Designing a Minibinder Against MobC

The target is the plasmid mobilization relaxosome protein MobC from Ruminococcus gnavus: MKRSIFVGVRFQPEEYEFLCEKAEKDPETRMRTGSKNLSAYVRKKTLQESGYQKELQIQKELKELVYQFRKIGTNINQATKQLHIGYEPAAAADRLEKNMTILEQKMEMLREELKRIYSNQEERKE

The starting binder has 88 residues in three helices: DFYEELEERLDEIDEELDQARKDRKKLRKSTTSDEYKKKLSKKLKKVKKMIKVARAMIKIIFKGFGSDDDDIDEAIEDIWEELEDAFD

The two are predicted to dock like this:
């Protein structure tokens, strides 16, 4: 995705040197040449503090979860229609079983992630 | 509106499951496989329980990202109880 929005920020010299030192020690934000990248470091830290990256990840996981429910609803409807016309819904039953397993896994993963986030509410109060 | 859209999608799926339940009840006298109807009914009940869990998770996330924190611990605890009950 293209970064098309510019925001200018002024720092006191001491603040700038502190941030440069921190950016120097952060391997995730280094340039391809290996040099520090102050703007990437500041962007990373600002978005981390705001919870933006975590919220985006949680929203993505929720969308995937609801998508699994949609697939399961479709599988159940297909199996019901096949029974109604007298056919054995073997293929629909197999897809339903597979998708329910995926759903259970995604539910458990999200449950554990929410435990970590909201069981540590003390960090948000300090 | 993101969380509202997710709730709407779950509402639609929940309604479809209710319709599937009604359709299955119409079949109980005329079908040839009672075993498969029982398996489908059991899975449908499990999916409806999982939808309740998903609604609880959406509430936790919405309150955690969008609300003041005075009551957040109490609200989360209540929702966690609801979530654990839905898993059982």
């Amino acid at each position: 995705m293209k970064r098309s929005i510019f925001v200018g920020v002024r720092f006191q010299p001491e603040e700038y040197e502190f941030l440069c030192e921190k950016a120097e020690k952060d391997p995730e934000t280094r340039m391809r040449t290996g040099s520090k990248n102050l703007s990437a470091y500041v962007r990373k830290k600002t978005l981390q503090e705001s919870g933006y990256q975590k919220e985006l990840q949680i929203q993505k996981e929720l969308k995937e979860l609801v998508y699994q429910f949609r697939k399961i609803g479709t599988n159940i409807n297909q199996a019901t229609k096949q029974l109604h016309i007298g056919y054995e819904p073997a293929a629909a039953a197999d897809r339903l079983e597979k998708n329910m397993t995926i759903l259970e896994q995604k539910m458990e993963m999200l449950r554990e992630e929410l435990k970590r986030i909201y069981s540590n509410q003390e960090e948000r109060k300090e | 509106d993101f969380y509202e859209e997710l709730e709407e999608r779950l509402d639609e799926i929940d309604e479809e499951l209710d319709q599937a339940r009604k359709d299955r009840k119409k079949l109980r006298k005329s079908t040839t496989s009672d075993e498969y109807k029982k398996k489908l009914s059991k899975k449908l009940k499990k999916v409806k329980k999982m939808i309740k869990v998903a609604r609880a998770m959406i509430k936790i996330i919405f309150k955690g990202f969008g609300s003041d924190d005075d009551d957040i611990d109490e609200a989360i605890e209540d929702i966690w109880e609801e979530l654990e009950d839905a898993f059982d």

The site is largely helical, running along target residues E55 to H84 and A90 to K125, with E88 and P89 in a loop between. All structures and binding changes here are predicted, not measured. Swapped residues belong to the binder, and their partners to the target. Each mutant is compared with the running best, initially the starting binder.

Q: L44 grazes I76, M57 packs against L110, R111 and L114, and F65 against E55 and I58. Is a mutant with L44->W, M57->Y and F65->N worth pursuing?

A: No, predicted binding is far worse, and no reliable complex emerges. The larger rings may crowd the interface, but no swap can be singled out.

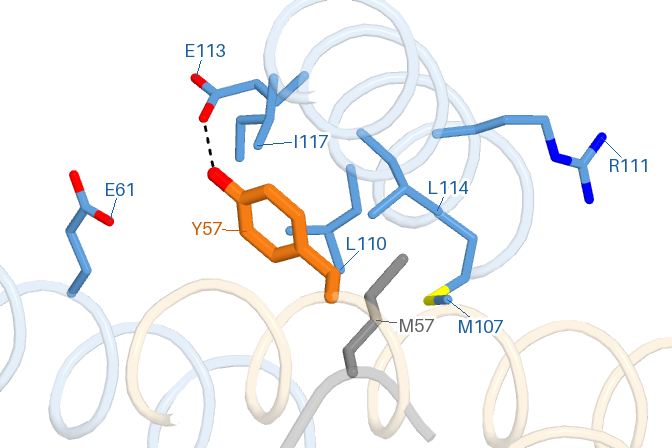
M57->Y near target L110, R111 and L114, with the old side chain gray, the new orange and target residues blue. In every panel, a dashed line is a polar contact in that particular model; the text follows the consensus of the predictions, so the two can differ.

Q: F2 touches Q59 and K63, Y36 touches L83, P89 and A93, and loop residue D69 has no steady partner. Will MobC be bound less tightly after F2->Y, Y36->Q and D69->N?

A: Yes, less tightly in the model. Y2 hydrogen-bonds to Q59's backbone but leaves K63, N69 stays unpaired, and Q36 keeps only P89. That nonpolar patch may miss the ring.

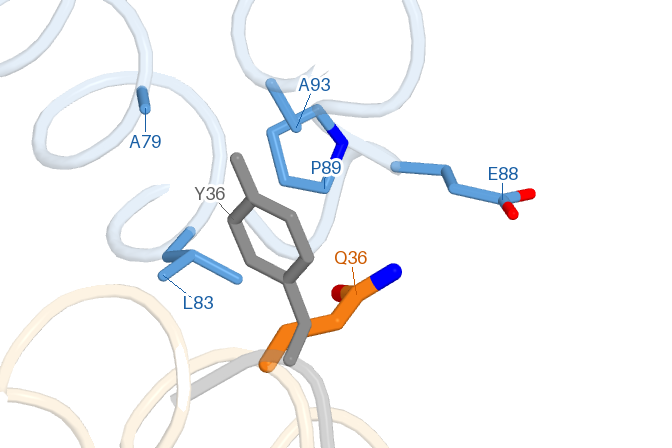
Y36->Q near target L83, P89 and A93.

Q: E16 forms a salt bridge with R70, and M50 rests on F69, L103 and E104. How would F2->N, E16->D and M50->W change the interaction?

A: They are predicted to weaken it greatly, leaving the binder's placement uncertain. Aspartate may fall short of R70, or tryptophan may overfill methionine's space.

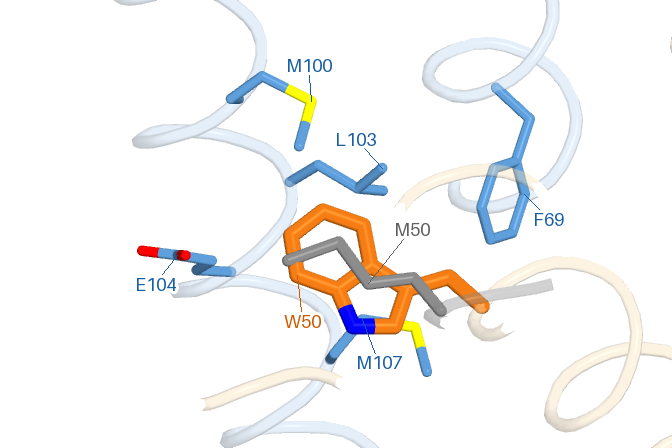
M50->W near target F69, L103 and E104.

Q: L17 touches I76, while K43 touches L96 and pairs with E97. Statement: F2->Y, L17->F and K43->M would impair recognition. True?

A: True, predicted recognition suffers badly. Y2 again bonds to Q59, F17 adds I72 and G73, and M43 lies on L96, E97 and M100. Yet the salt bridge is gone and binder L40, V47 and I60 lose contacts, which may outweigh the gains.

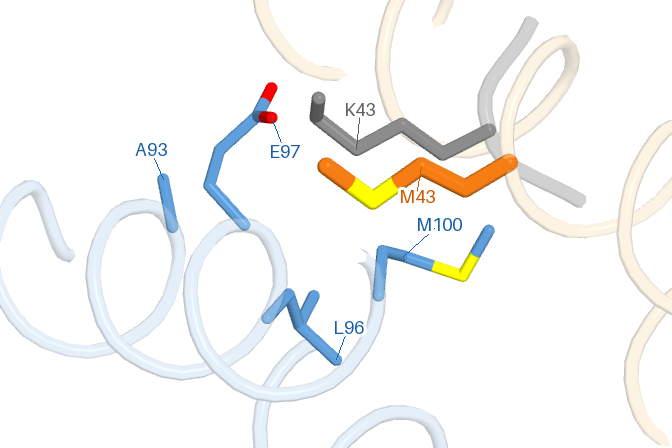
K43->M near target L96, E97 and M100.

Q: Y3 touches Q59 and L62, loop residue L27 touches L83 and H84, and K46 lies on M100 while pairing with E104. Is Y3->N with L27->F and K46->F worth pursuing?

A: No, it is expected to bind far worse, with no dependable complex. Removing both an aromatic ring and a charge pair could explain this.

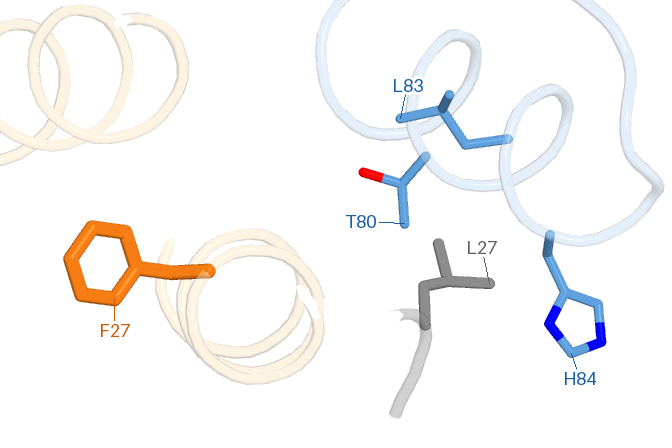
L27->F, overlaid on the earlier design's pose, near target T80, L83 and H84.

Q: L6 sits against L62, K63 and V66, and V47 against F69, I72 and M100. Do L6->M and V47->F loosen the grip?

A: No, the computed grip is about equal, so neither is kept. M6 retains its partners, while F47 trades M100 for G73, I76 and L103. The ring seems to fit, but gains and losses elsewhere leave no clear benefit.

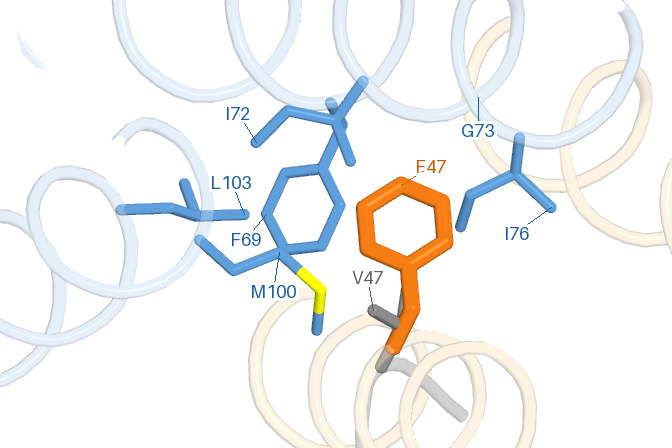
V47->F near target F69, I72, I76 and L103.

Q: I13 packs against F69 and R70, and the binder's L83, in helix 3, against R111. What would I13->K, Y36->N and L83->V do?

A: Predicted binding weakens sharply, and no convincing arrangement is found. Lysine beside the positive R70 is one suspect, and losing the ring at 36 is another.

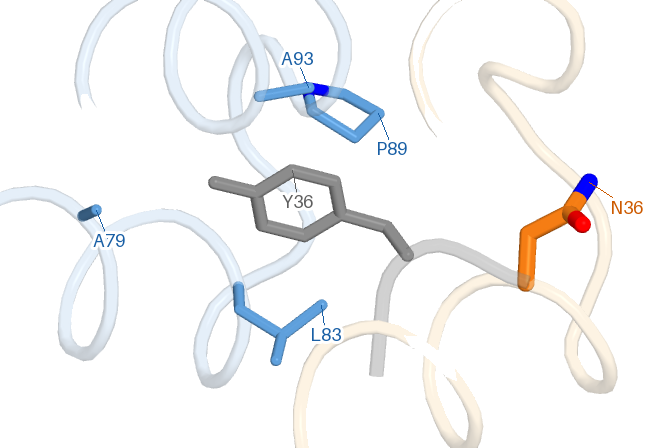
Y36->N near target L83, P89 and A93.

Q: The binder's I58, like L6, touches L62, and G64 brushes Y118. Statement: L6->Y, I58->F and G64->D would impair recognition. True?

A: True, severely so in the prediction, which cannot place the binder with confidence. Two new rings around L62 may be too much bulk.

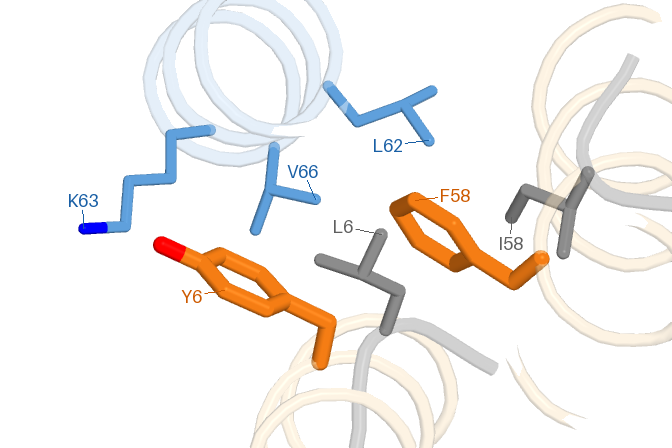
L6->Y and I58->F near target L62, K63 and V66.

Q: D23, in helix 1, only skims T80. Is D23->G worth pursuing together with I13->T, beside F69 and R70?

A: No, modelled binding is worse. G23's backbone hydrogen-bonds to H84, but T13 keeps only F69. Threonine probably covers less than isoleucine, and glycine may loosen the helix.

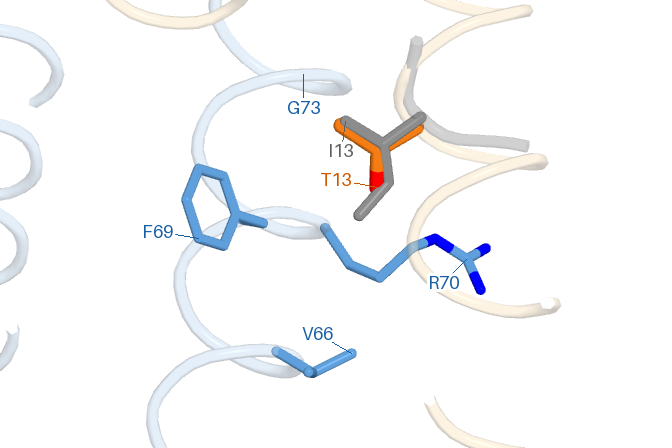
I13->T near target F69 and R70.

Q: Return to L27, on L83 and H84, and L44, at the edge of I76. Will MobC be held less tightly after L27->M and L44->I?

A: No, more tightly by prediction, and this mutant becomes the running best. M27 adds T80, I44 packs against I76, and binder K37 gains L83. Methionine's reach and isoleucine's branching may both improve the fit without added bulk.

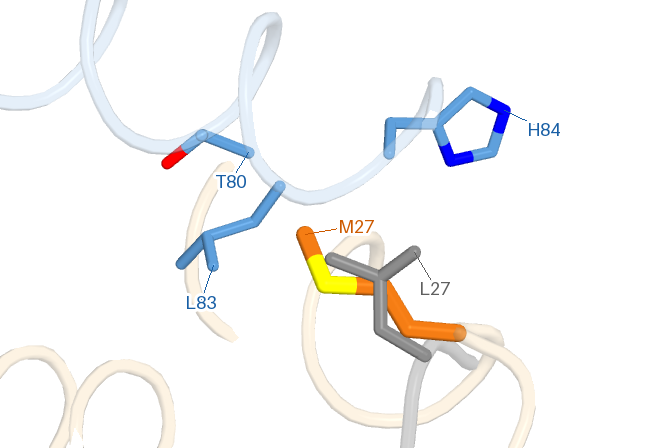
L27->M near target T80, L83 and H84.

Q: A20 lightly touches I76 and T80, and M27 now spans T80, L83 and H84. How would A20->D and M27->L change the interaction?

A: They are expected to weaken it. D20 packs against I76 and T80 and hydrogen-bonds to N77, but binder E16 loses its own bond to N77. L27 gives up T80, hinting that methionine's reach matters.

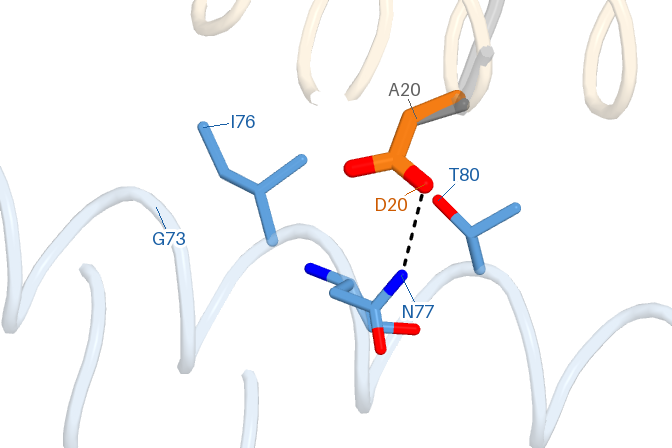
A20->D near target I76, N77 and T80.

Q: E16 holds R70 and N77, and Y36 now meets L83, E88 and P89. Statement: E16->Y, M27->Q and Y36->F would impair recognition. True?

A: True, and the predicted loss is large. Q27 bonds to T80's backbone and F36 trades E88 for A79 and A93, but Y16 has no lasting partner. Losing glutamate's polar links is a plausible cause.

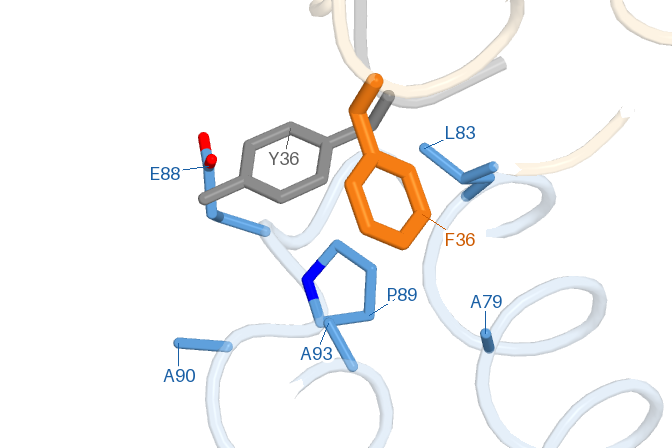
Y36->F near target A79, L83, P89 and A93.

Q: I60, in helix 2, leans on Y118. Is I60->Q worth pursuing alongside E16->Q, facing R70 and N77?

A: No, computed binding is far worse. Q16 merely brushes G73 and T74, Q60 leaves Y118, and the binder shifts. The amides apparently cannot supply the lost charge and nonpolar packing.

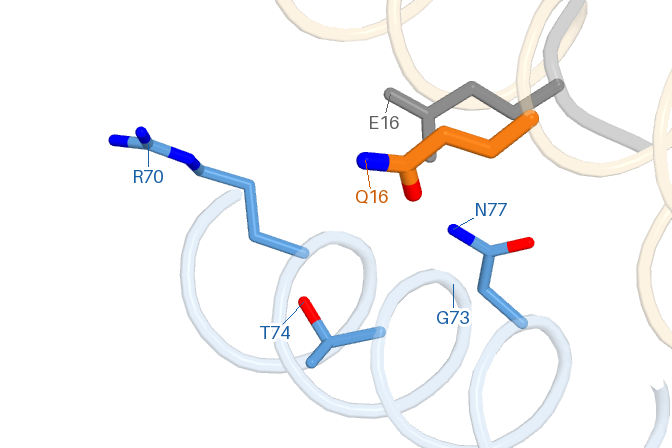
E16->Q near target R70, G73, T74 and N77.

Q: K43 and K46 pair with E97 and E104, while W80 covers R111, L114 and K115. Will binding be less tight after K43->M, K46->W and W80->E?

A: Yes, in the model. M43 and W46 pack around M100 without the salt bridges, and E80 finds no steady partner. The binder shifts, its D14 now pairing with R111 and K115. The lost lysines and ring may all help set its position.

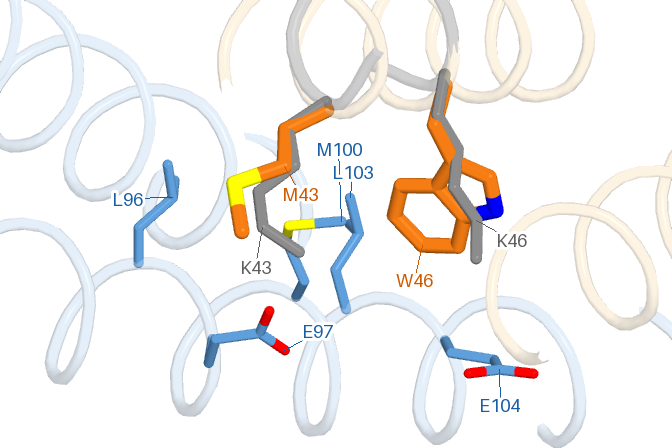
K43->M and K46->W near target E97, M100 and E104.

Q: F65 touches E55 and I58, and loop residue S67 grazes Q121. How would F65->M and S67->N change the interaction?

A: They likely leave predicted binding unchanged, and are not kept. M65 retains only E55 and N67 has no regular partner, suggesting that this edge is forgiving.

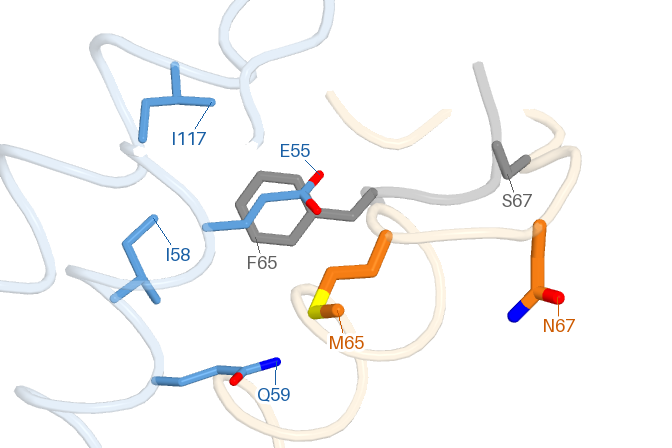
F65->M and S67->N near target E55 and I58.

Q: Take E16 again, with R70 and N77, and D23, skimming T80. Statement: E16->L and D23->E would impair recognition. True?

A: True, predicted recognition declines. The longer E23 packs against T80, but L16 scarcely meets N77 and cannot form a salt bridge. Every mutant replacing E16 has fared worse, pointing to glutamate, though none changes it alone.

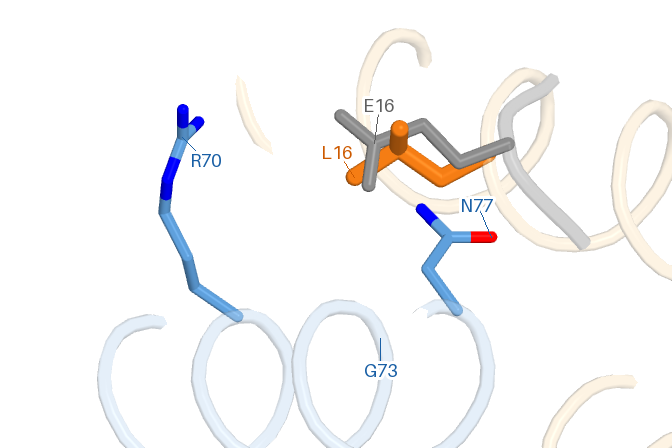
E16->L near target R70 and N77.

Q: R24 has no steady partner, Y36 meets L83, E88 and P89, and I61 touches I58, L62 and L114. Is R24->L with Y36->W and I61->V worth pursuing?

A: Yes, it is predicted to bind better and becomes the running best. L24 reaches T80, W36 adds A90 and A93, and V61 keeps all three partners. Wider nonpolar coverage is a likely reason, though the swaps share the credit.

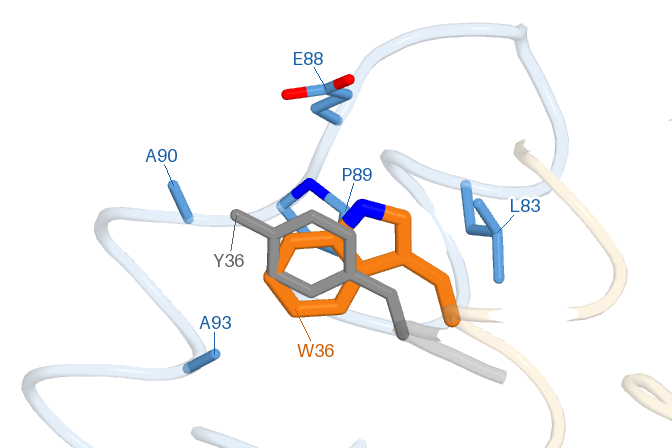
Y36->W near target L83, E88, P89, A90 and A93.

Q: R9 rests on V66, A20 skims I76, N77 and T80, and W80 covers R111, L114 and K115. Will MobC be bound less tightly after R9->E, A20->D and W80->F?

A: No, about equally in the prediction, so the running best stands. E9 gains a salt bridge with R70, D20 again takes N77 from binder E16, and F80 loses R111. These changes may cancel.

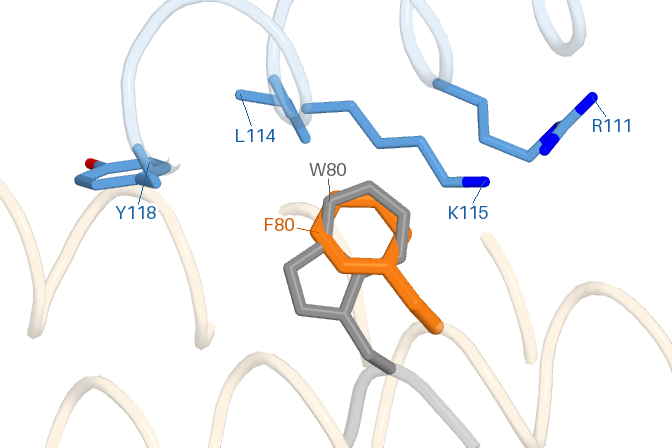
W80->F near target R111, L114 and K115.

The overall best carries R24->L, L27->M, Y36->W, L44->I and I61->V. It is predicted to bind far better than the start, with a confidently modelled interface: DFYEELEERLDEIDEELDQARKDLKKMRKSTTSDEWKKKLSKKIKKVKKMIKVARAMIKIVFKGFGSDDDDIDEAIEDIWEELEDAFD

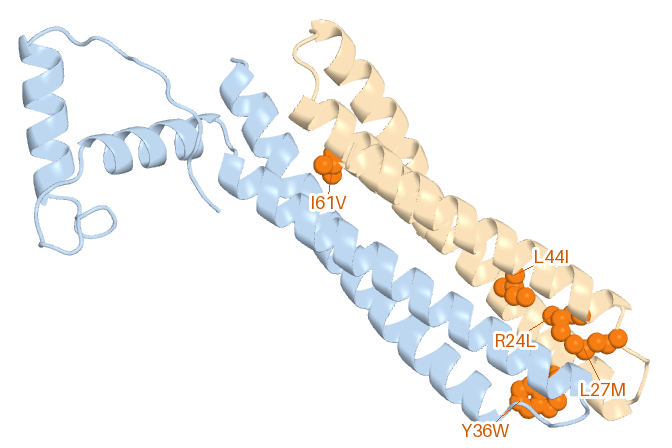
The final complex, with the target pale blue, the binder pale orange and side chains changed from the start as orange spheres.

So what does MobC want? The predictions favor a long nonpolar face: binder L10, I13, V47, M50 and I51 around target F69, I44 on I76, and M57 and V61 around L114. At the loop end they favor nonpolar L24 and M27 on T80, and a broad ring, W36, over L83 to A93. Binder I60 covers Y118, and an aromatic residue at 80 covers L114 and K115.

They also favor keeping the charge pairs: binder E16 with R70, K43 with E97, K46 with E104, and E84 with R111 and K115. They lean against stripping these charges, putting polar residues at 13, 36 or 60, and adding several bulky rings at once. Since the swaps always come in groups, each preference remains an inference.